A minibinder for the Gnk2-homologous domain of cysteine-rich receptor-like protein kinase 42

The target is a Gnk2-homologous domain of cysteine-rich receptor-like protein kinase 42 from Arabidopsis thaliana, and the binder is a 78-residue miniprotein. All structures and outcomes described here come from computation, and none has been measured in an experiment.

Target sequence: TVSGLFCGGRSKSSADPNYIPTFVEDMHSLSLKLTTRRFATESLNSTTSIYALIQCHDDLSPSDCQLCYAIARTRIPRCLPSSSARIFLDGCFLRYETYEF

Starting design: QEIVRFNVQKKDGSEKVYKIALGSSLTIKVGNSTATVRVKKSGRLEILKDSKKPLRKSPVKPHKQAYMSESDLLELLQ

Here is the predicted structure of the unmutated complex.
Amino acid sequence: TVSGLFCGGRSKSSADPNYIPTFVEDMHSLSLKLTTRRFATESLNSTTSIYALIQCHDDLSPSDCQLCYAIARTRIPRCLPSSSARIFLDGCFLRYETYEF
Amino acid sequence: QEIVRFNVQKKDGSEKVYKIALGSSLTIKVGNSTATVRVKKSGRLEILKDSKKPLRKSPVKPHKQAYMSESDLLELLQ
Repeated sequence: TVSGLFCGGRSKSSADPNYIPTFVEDMHSLSLKLTTRRFATESLNSTTSIYALIQCHDDLSPSDCQLCYAIARTRIPRCLPSSSARIFLDGCFLRYETYEF
Repeated sequence: QEIVRFNVQKKDGSEKVYKIALGSSLTIKVGNSTATVRVKKSGRLEILKDSKKPLRKSPVKPHKQAYMSESDLLELLQ
């Protein structure tokens, strides 16, 4: 279950036609990085500013971490068109912003 | 230079950021409870009730920051 979903403010960058494709690319890249780690960041497109971070609890198996992330990435778009969001699940945390944090 | 930022997300949308040096600990007040957040020199973050026994080890060794909601932290301290 979702422990908390926090949507931030909206910026004009979320109206960029490349915003959603960039978001999708960042989310995919994070899933690939989680095959070797429990913490990852991503910001693939330098002109469409989306900085994302995923952090799993260290007691999760790799498969449980990836499952937690999959749930997080499915739920966090509920914040759109907000360009800032944080989601807390029982085993992981996902955040995206328009700035590096 | 070797600081871990521990971010506690509050219900109202605000956050509280605690800066803890590697090898140090910080006692924080959470609601009516207290917790000690300890960062080992390895970078591993632990949360202890009453400064003696860890309740849960943090997520994997943080890359300069770790996140927890205040509600989850309060639940842990009960």

The starting design lies across the target's strands and adjoining loops. Binder Tyr67 rests against target Leu53, Phe93 and Arg95, while binder Gln65 also meets Leu53. Binder Gln9 and Ser69 both touch target Phe88, and binder Gln9 and Glu15 make polar contacts with target Arg86. Elsewhere, the binder's Arg44, Arg56, Pro59, Val60 and His63 meet the target's Asp58, His57, Gln55, Arg38 and Phe39, respectively. Each candidate is made from the running best and compared with it, beginning with this design.

Candidate 1. From what the model says, Lys11→Leu + Asp72→Glu likely has no appreciable effect on binding. Binder Lys11, in a loop, only grazes target Phe6, and leucine finds no lasting partner. In the binder's helix, Asp72 brushes target Ser3 and Phe88, and glutamate touches target His57, Phe88 and Leu89 just as lightly. Both positions appear peripheral, and neither substitution is kept.

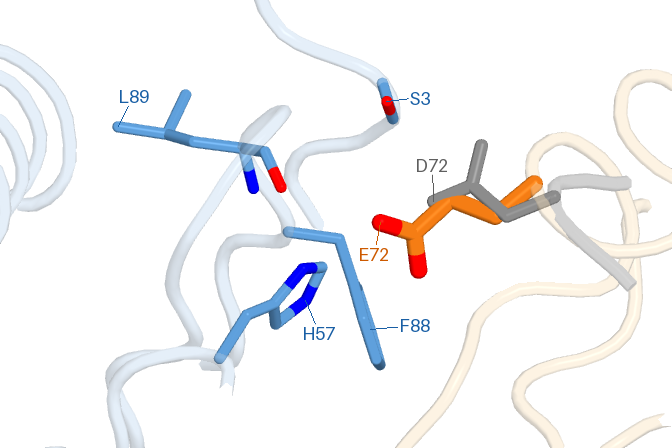
Asp72→Glu, with the old side chain in gray, the new one in orange, and target Ser3, His57, Phe88 and Leu89 in blue. In every panel, a dashed line is a polar contact in that particular model; a bond that most other predictions lack is treated as absent in the text.

Candidate 2. Computationally, the binder carrying Ser69→Ala binds unfavorably compared with the running best. The serine lies against target Phe88, and alanine removes only its hydroxyl. The variant cannot be placed reliably on the target, so its contacts are unknown, and the original contact does not explain why so small a change matters. Serine stays.

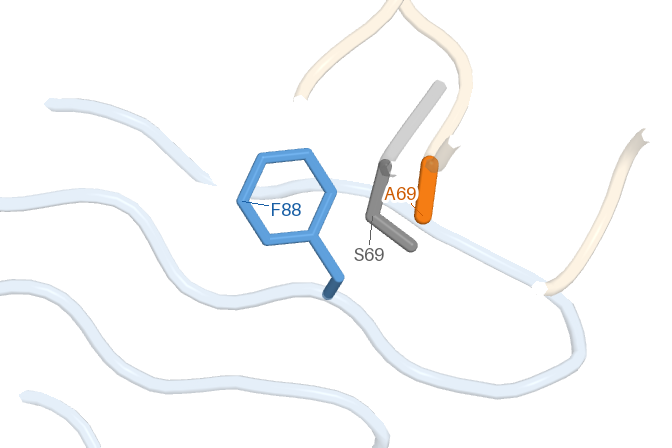
Ser69→Ala beside target Phe88.

Candidate 3. Tyr67→Gln + Asp72→Leu is predicted to weaken binding to the target. Binder Tyr67 covers target Leu53, Phe93 and Arg95, hydrogen-bonds to that arginine, and has a backbone hydrogen bond with target Gln55. No dependable complex emerges for the variant, which is set aside. Loss of the ring is the likelier cause, since binder Asp72 hardly meets the target, but the two effects are not separated.

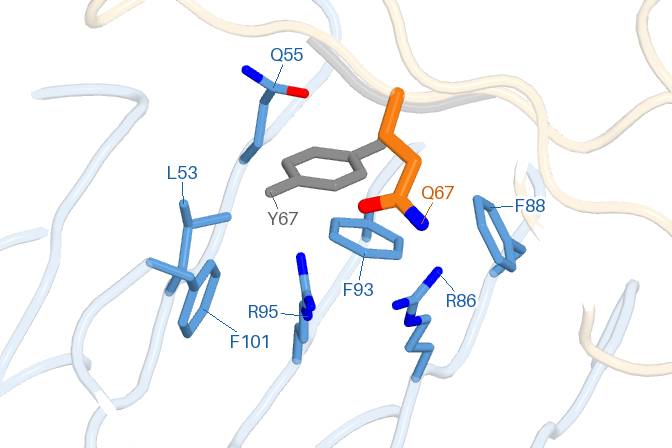
Tyr67→Gln laid onto the earlier design's pose, with target Leu53, Gln55, Arg86, Phe88, Phe93, Arg95 and Phe101.

Candidate 4. According to the model, Glu15→Val likely diminishes binding. Glu15, on the binder's second strand, forms a salt bridge with target Arg86. Valine generally suits a strand, but it is short and uncharged and cannot replace that pairing. The variant's position on the target is uncertain, so the lost salt bridge is an inferred cause. Glutamate is retained.

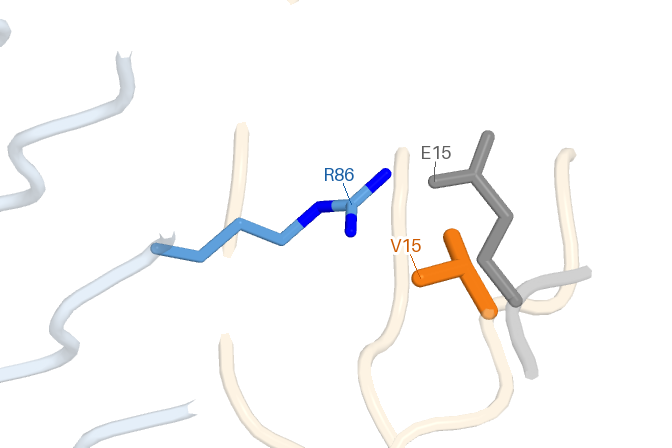
Glu15→Val with target Arg86.

Candidate 5. In the computation, the binder with Glu15→Asp + Arg56→Gln binds less favorably than the running best. Aspartate keeps the charge that pairs with target Arg86 but has less reach. Glutamine shortens and neutralizes binder Arg56, which lies against target His57 and hydrogen-bonds to it. Either change could be responsible, and there is no trustworthy structure to consult. Neither is carried forward.

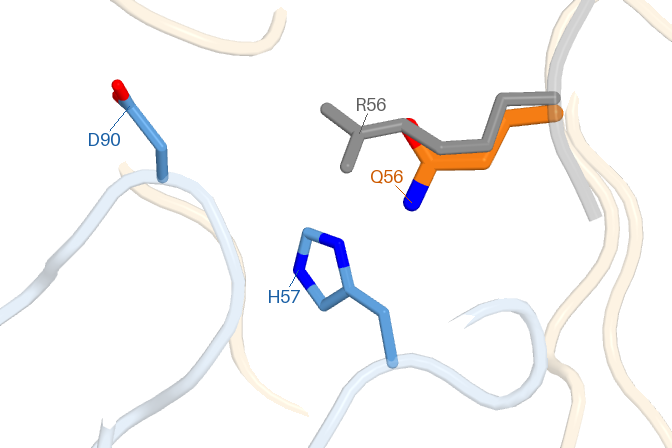
Arg56→Gln superimposed on the earlier design's pose, with target His57 and Asp90.

Candidate 6. Glu15→Arg is expected to weaken binding to the target. The substitution puts a positive charge where the binder had a negative partner for target Arg86. Attraction plausibly gives way to repulsion, although the model settles on no clear arrangement. The valine result suggests that losing the carboxylate is already costly, and Glu15 again stays.

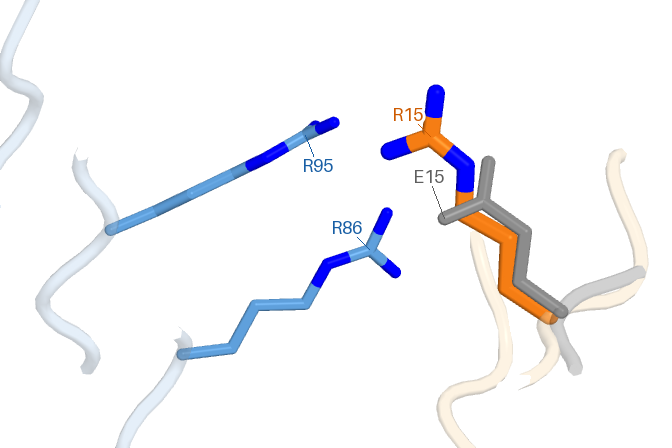
Glu15→Arg laid onto the earlier design's pose, with target Arg86 and Arg95.

Candidate 7. The model indicates that Tyr67→Arg + Met68→Phe likely diminishes binding. Arginine would bring a charge to the nonpolar surface of target Leu53 and Phe93, close to the like charge of target Arg95. Binder Met68 only skims target Phe88, and whether phenylalanine would engage it better is unknown, because the variant has no reliable placement. The pair is dropped.

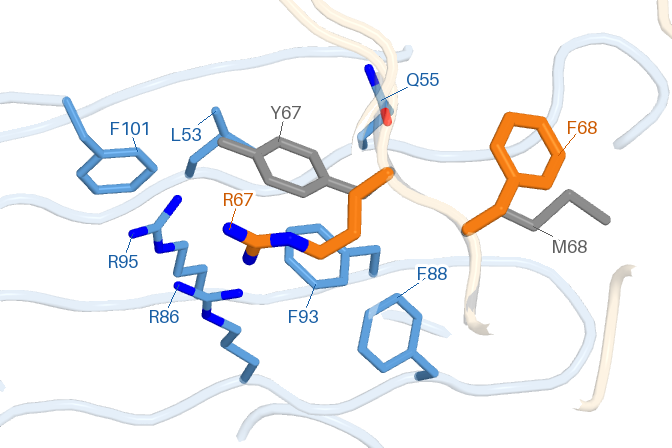
Tyr67→Arg + Met68→Phe overlaid on the earlier design's pose, with target Leu53, Gln55, Arg86, Phe88, Phe93, Arg95 and Phe101.

Candidate 8. Computationally, the binder carrying Glu15→Lys + Tyr67→Asn binds less well than the running best. Lysine reverses the charge facing target Arg86, and asparagine is probably too small and polar to cover target Leu53 and Phe93 as tyrosine does. The resulting complex is too uncertain to interpret. Both changes may contribute, and neither is kept.

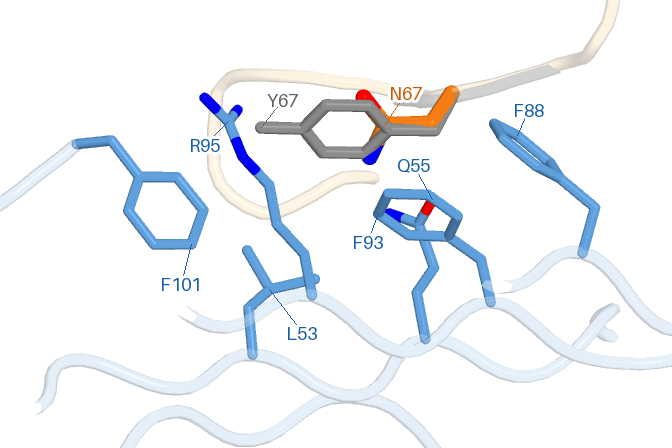
Tyr67→Asn laid onto the earlier design's pose, with target Leu53, Gln55, Phe88, Phe93, Arg95 and Phe101.

Candidate 9. Gln9→Met weakens predicted binding to the target. On the binder's first strand, Gln9 rests against target Phe6 and Phe88 while hydrogen-bonding to target Arg86. Methionine is similar in length and suits aromatic neighbors, but lacks the amide. Although its own contacts remain unresolved, the result suggests that the polar bond matters here. Glutamine stays.

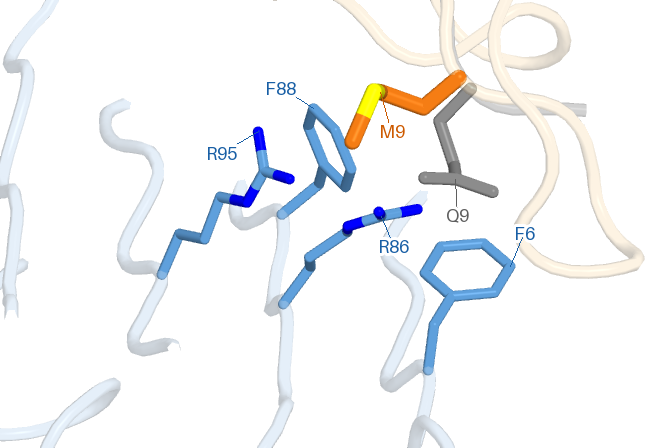
Gln9→Met among target Phe6, Arg86, Phe88 and Arg95.

Candidate 10. From what the model says, Arg44→Tyr + His63→Asn likely diminishes binding. Tyrosine gives up the salt bridge between binder Arg44 and target Asp58, and asparagine removes the ring that binder His63 sets against target Phe39. With simultaneous changes and no well-defined complex, the loss cannot be assigned to either site. The running best is unchanged.

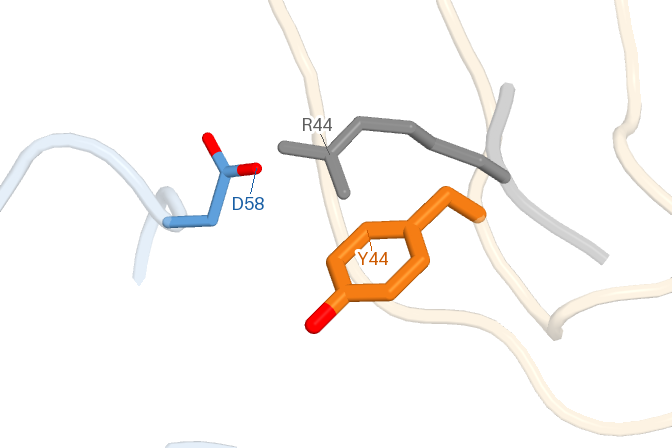
Arg44→Tyr with target Asp58.

Candidate 11. As computed, the binder with Tyr67→Gly binds unfavorably compared with the running best. Glycine removes the whole side chain that meets target Leu53, Phe93 and Arg95, and it may also loosen the strand whose backbone bonds to target Gln55. The variant finds no convincing seat and is discarded. Made alone, this substitution supports a role for the tyrosine itself.

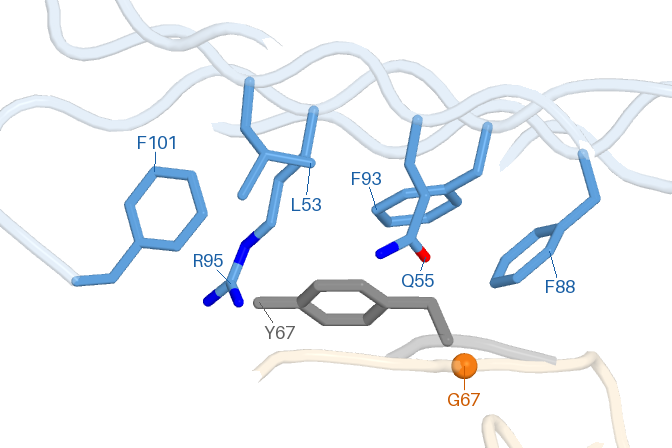
Tyr67→Gly superimposed on the earlier design's pose, with target Leu53, Gln55, Phe88, Phe93, Arg95 and Phe101.

Candidate 12. Glu75→Arg is predicted to strengthen binding to the target greatly. Glu75, in the binder's helix, has no persistent target contact, and arginine only brushes target Ser3, which hardly explains the gain. New contacts appear elsewhere: binder Lys57 makes a backbone hydrogen bond with target His57 and a salt bridge with target Asp90, and binder Val60 meets target His57. The charge reversal may act indirectly, by shifting how the binder sits. This candidate becomes the running best.

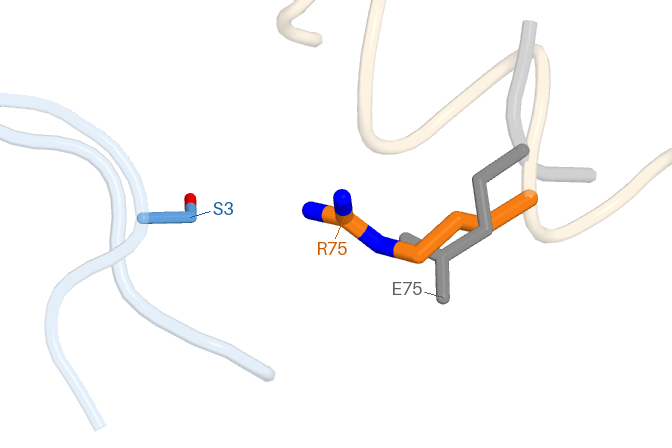
Glu75→Arg near target Ser3.

Candidate 13. According to the model, Gln9→Phe likely diminishes binding sharply. A ring might seem a good partner for target Phe6 and Phe88, but it adds bulk and cannot keep glutamine's hydrogen bond to target Arg86. No reliable arrangement is found. As with methionine, a nonpolar side chain apparently cannot stand in for the amide, and Gln9 is retained.

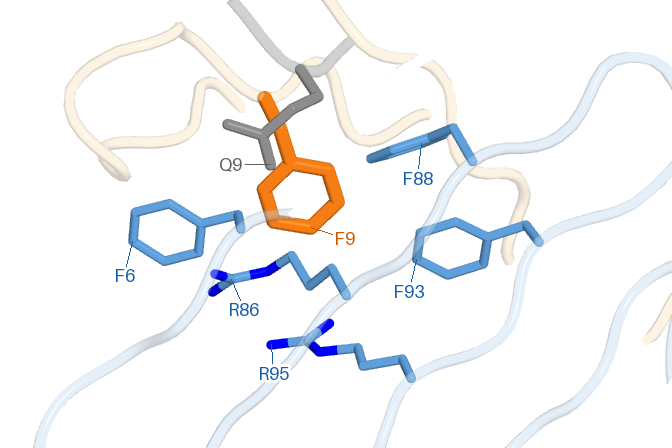
Gln9→Phe with target Phe6, Arg86, Phe88, Phe93 and Arg95.

Candidate 14. Computationally, the binder carrying Glu15→Phe binds far less favorably than the running best. Aromatic rings can associate with arginine, but the uncertain complex offers no evidence that this replaces the salt bridge to target Arg86. Valine, arginine and phenylalanine have each fallen short alone, which points to the missing carboxylate as the common cause. Glutamate stays.

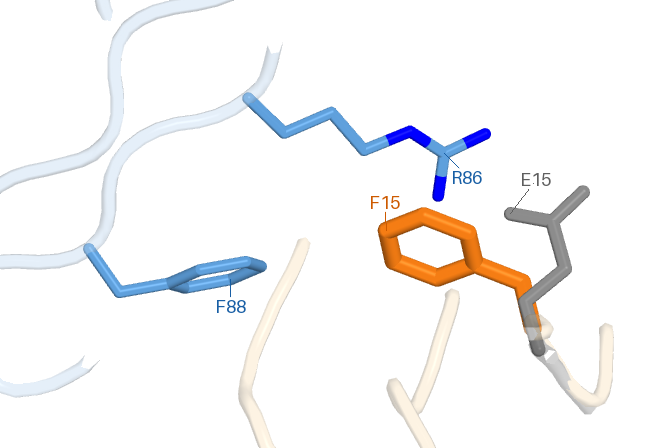
Glu15→Phe laid onto the earlier design's pose, with target Arg86 and Phe88.

Candidate 15. Gln9→Phe + Glu15→His is expected to weaken binding severely. Together the substitutions remove the amide and the carboxylate that engage target Arg86, and the binder can no longer be positioned with confidence. Gln9→Phe causes a large loss by itself, so histidine's share is unknown, though it evidently provides no rescue. Neither is kept.

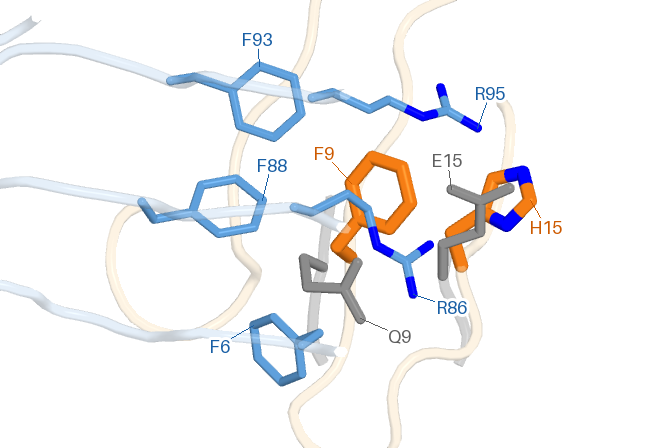
Gln9→Phe + Glu15→His with target Phe6, Arg86, Phe88, Phe93 and Arg95.

Candidate 16. The model indicates that Arg44→Ile likely enhances binding by a wide margin. The salt bridge to target Asp58 gives way to simple packing against that residue. Binder Lys57 takes over from binder Ser58 in bonding backbone to backbone with target Asp58, and gives up its bonds to target His57 and Asp90. Binder Arg56 lies against target His57 and hydrogen-bonds to it, as in the starting design. A compact, strand-favoring isoleucine may let the neighboring strand fit this target loop better. The candidate, which retains Arg75, becomes the running best.

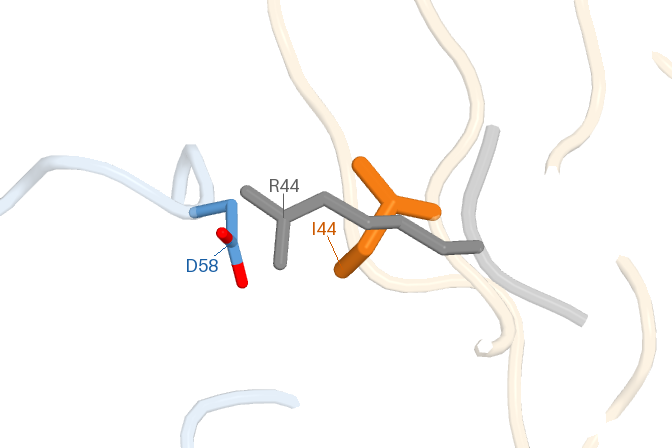
Arg44→Ile beside target Asp58.

Candidate 17. In the computation, the binder with Ser58→Leu + His63→Lys binds favorably compared with the running best. Binder Ser58 only grazes target Gln55 and Asp58, whereas leucine settles against target Gln55 and His57. Lysine keeps histidine's contacts with target Phe39 and Thr41, adding a salt bridge to target Glu100 and a hydrogen bond to the backbone of target Phe101. Binder Pro62 also reaches Phe39, while hydrogen bonds are lost from binder Pro59 and Gln65 to target Gln55 and from binder Asp72 to target Ser3. Either substitution could supply the gain, and both enter the running best.

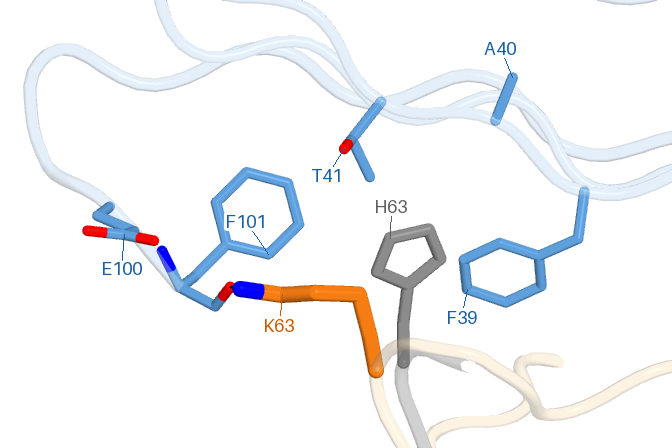
His63→Lys with target Phe39, Ala40, Thr41, Glu100 and Phe101.

Candidate 18. Lys57→Leu + Leu58→Arg is predicted to weaken binding greatly. Binder position 57 trades its backbone bond with target Asp58 for contact with target His57. Binder position 58 leaves target Gln55 and His57 for Phe39 and Asp58, forming a salt bridge with the latter. Binder Arg56 abandons target His57 to pair with the backbone of Asp58, which binder Ile44 no longer touches, while binder Leu55 and Val60 meet target His57 and Phe39, respectively. The strand seems to slip along the target, at a cost the new contacts do not repay. The pair is not adopted.

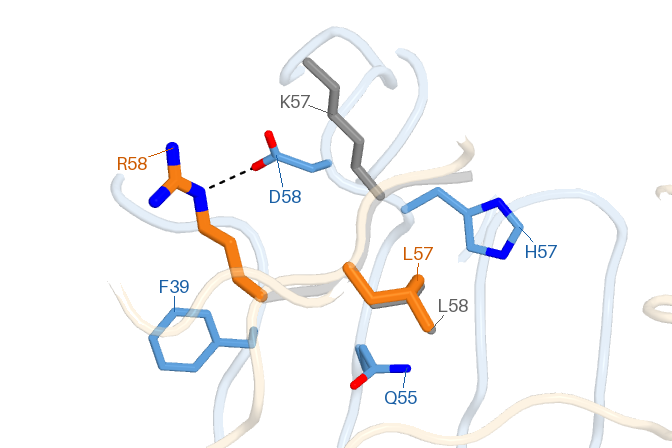
Lys57→Leu + Leu58→Arg, with the old binder laid onto the new pose beside target Phe39, Gln55, His57 and Asp58.

The best design overall is candidate 17, which differs from the start by Arg44→Ile + Ser58→Leu + His63→Lys + Glu75→Arg. Its interface is modelled with confidence, and its predicted binding is far better than that of the starting design.

Final design: QEIVRFNVQKKDGSEKVYKIALGSSLTIKVGNSTATVRVKKSGILEILKDSKKPLRKLPVKPKKQAYMSESDLLRLLQ

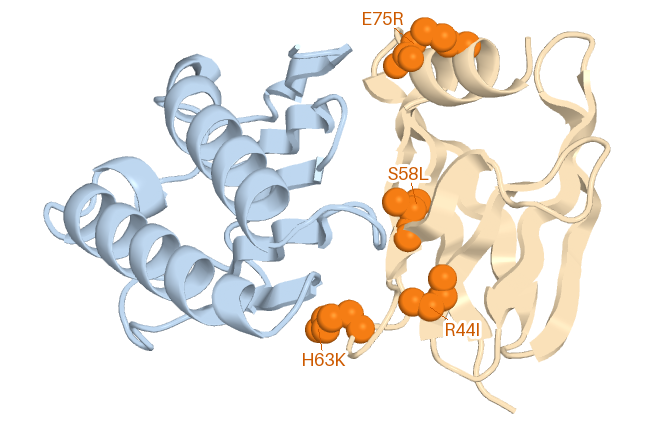
The whole final complex, with the target in pale blue, the binder in pale orange and the side chains that differ from the start as orange spheres.

The predictions favor a binder that covers the target's exposed nonpolar side chains while satisfying the arginines among them. Binder position 67 does best with tyrosine, which spans target Leu53 and Phe93 and bonds to Arg95. Target Arg86 is best served by an amide at binder position 9 and a glutamate at 15, and serine is preferred to alanine at binder position 69, against target Phe88.

Around target His57 and Asp58, the predictions favor isoleucine at binder position 44, with binder Arg56 on the histidine and the backbone of binder Lys57 paired with that of the aspartate. Leucine at binder position 58 and lysine at 63 are favored as a pair, one supplying nonpolar contact and the other reaching past target Phe39 to Glu100. Arginine is preferred to glutamate at binder position 75, for reasons its direct contact leaves unclear.

The binder changes to avoid are nonpolar replacements for Gln9, loss or reversal of the charge at 15, removal of the Tyr67 ring, and the combination of Leu57 with Arg58. Salt bridges need judging site by site: the one to target Arg86 appears worth protecting, whereas at target Asp58 the favored design relies on packing and backbone pairing.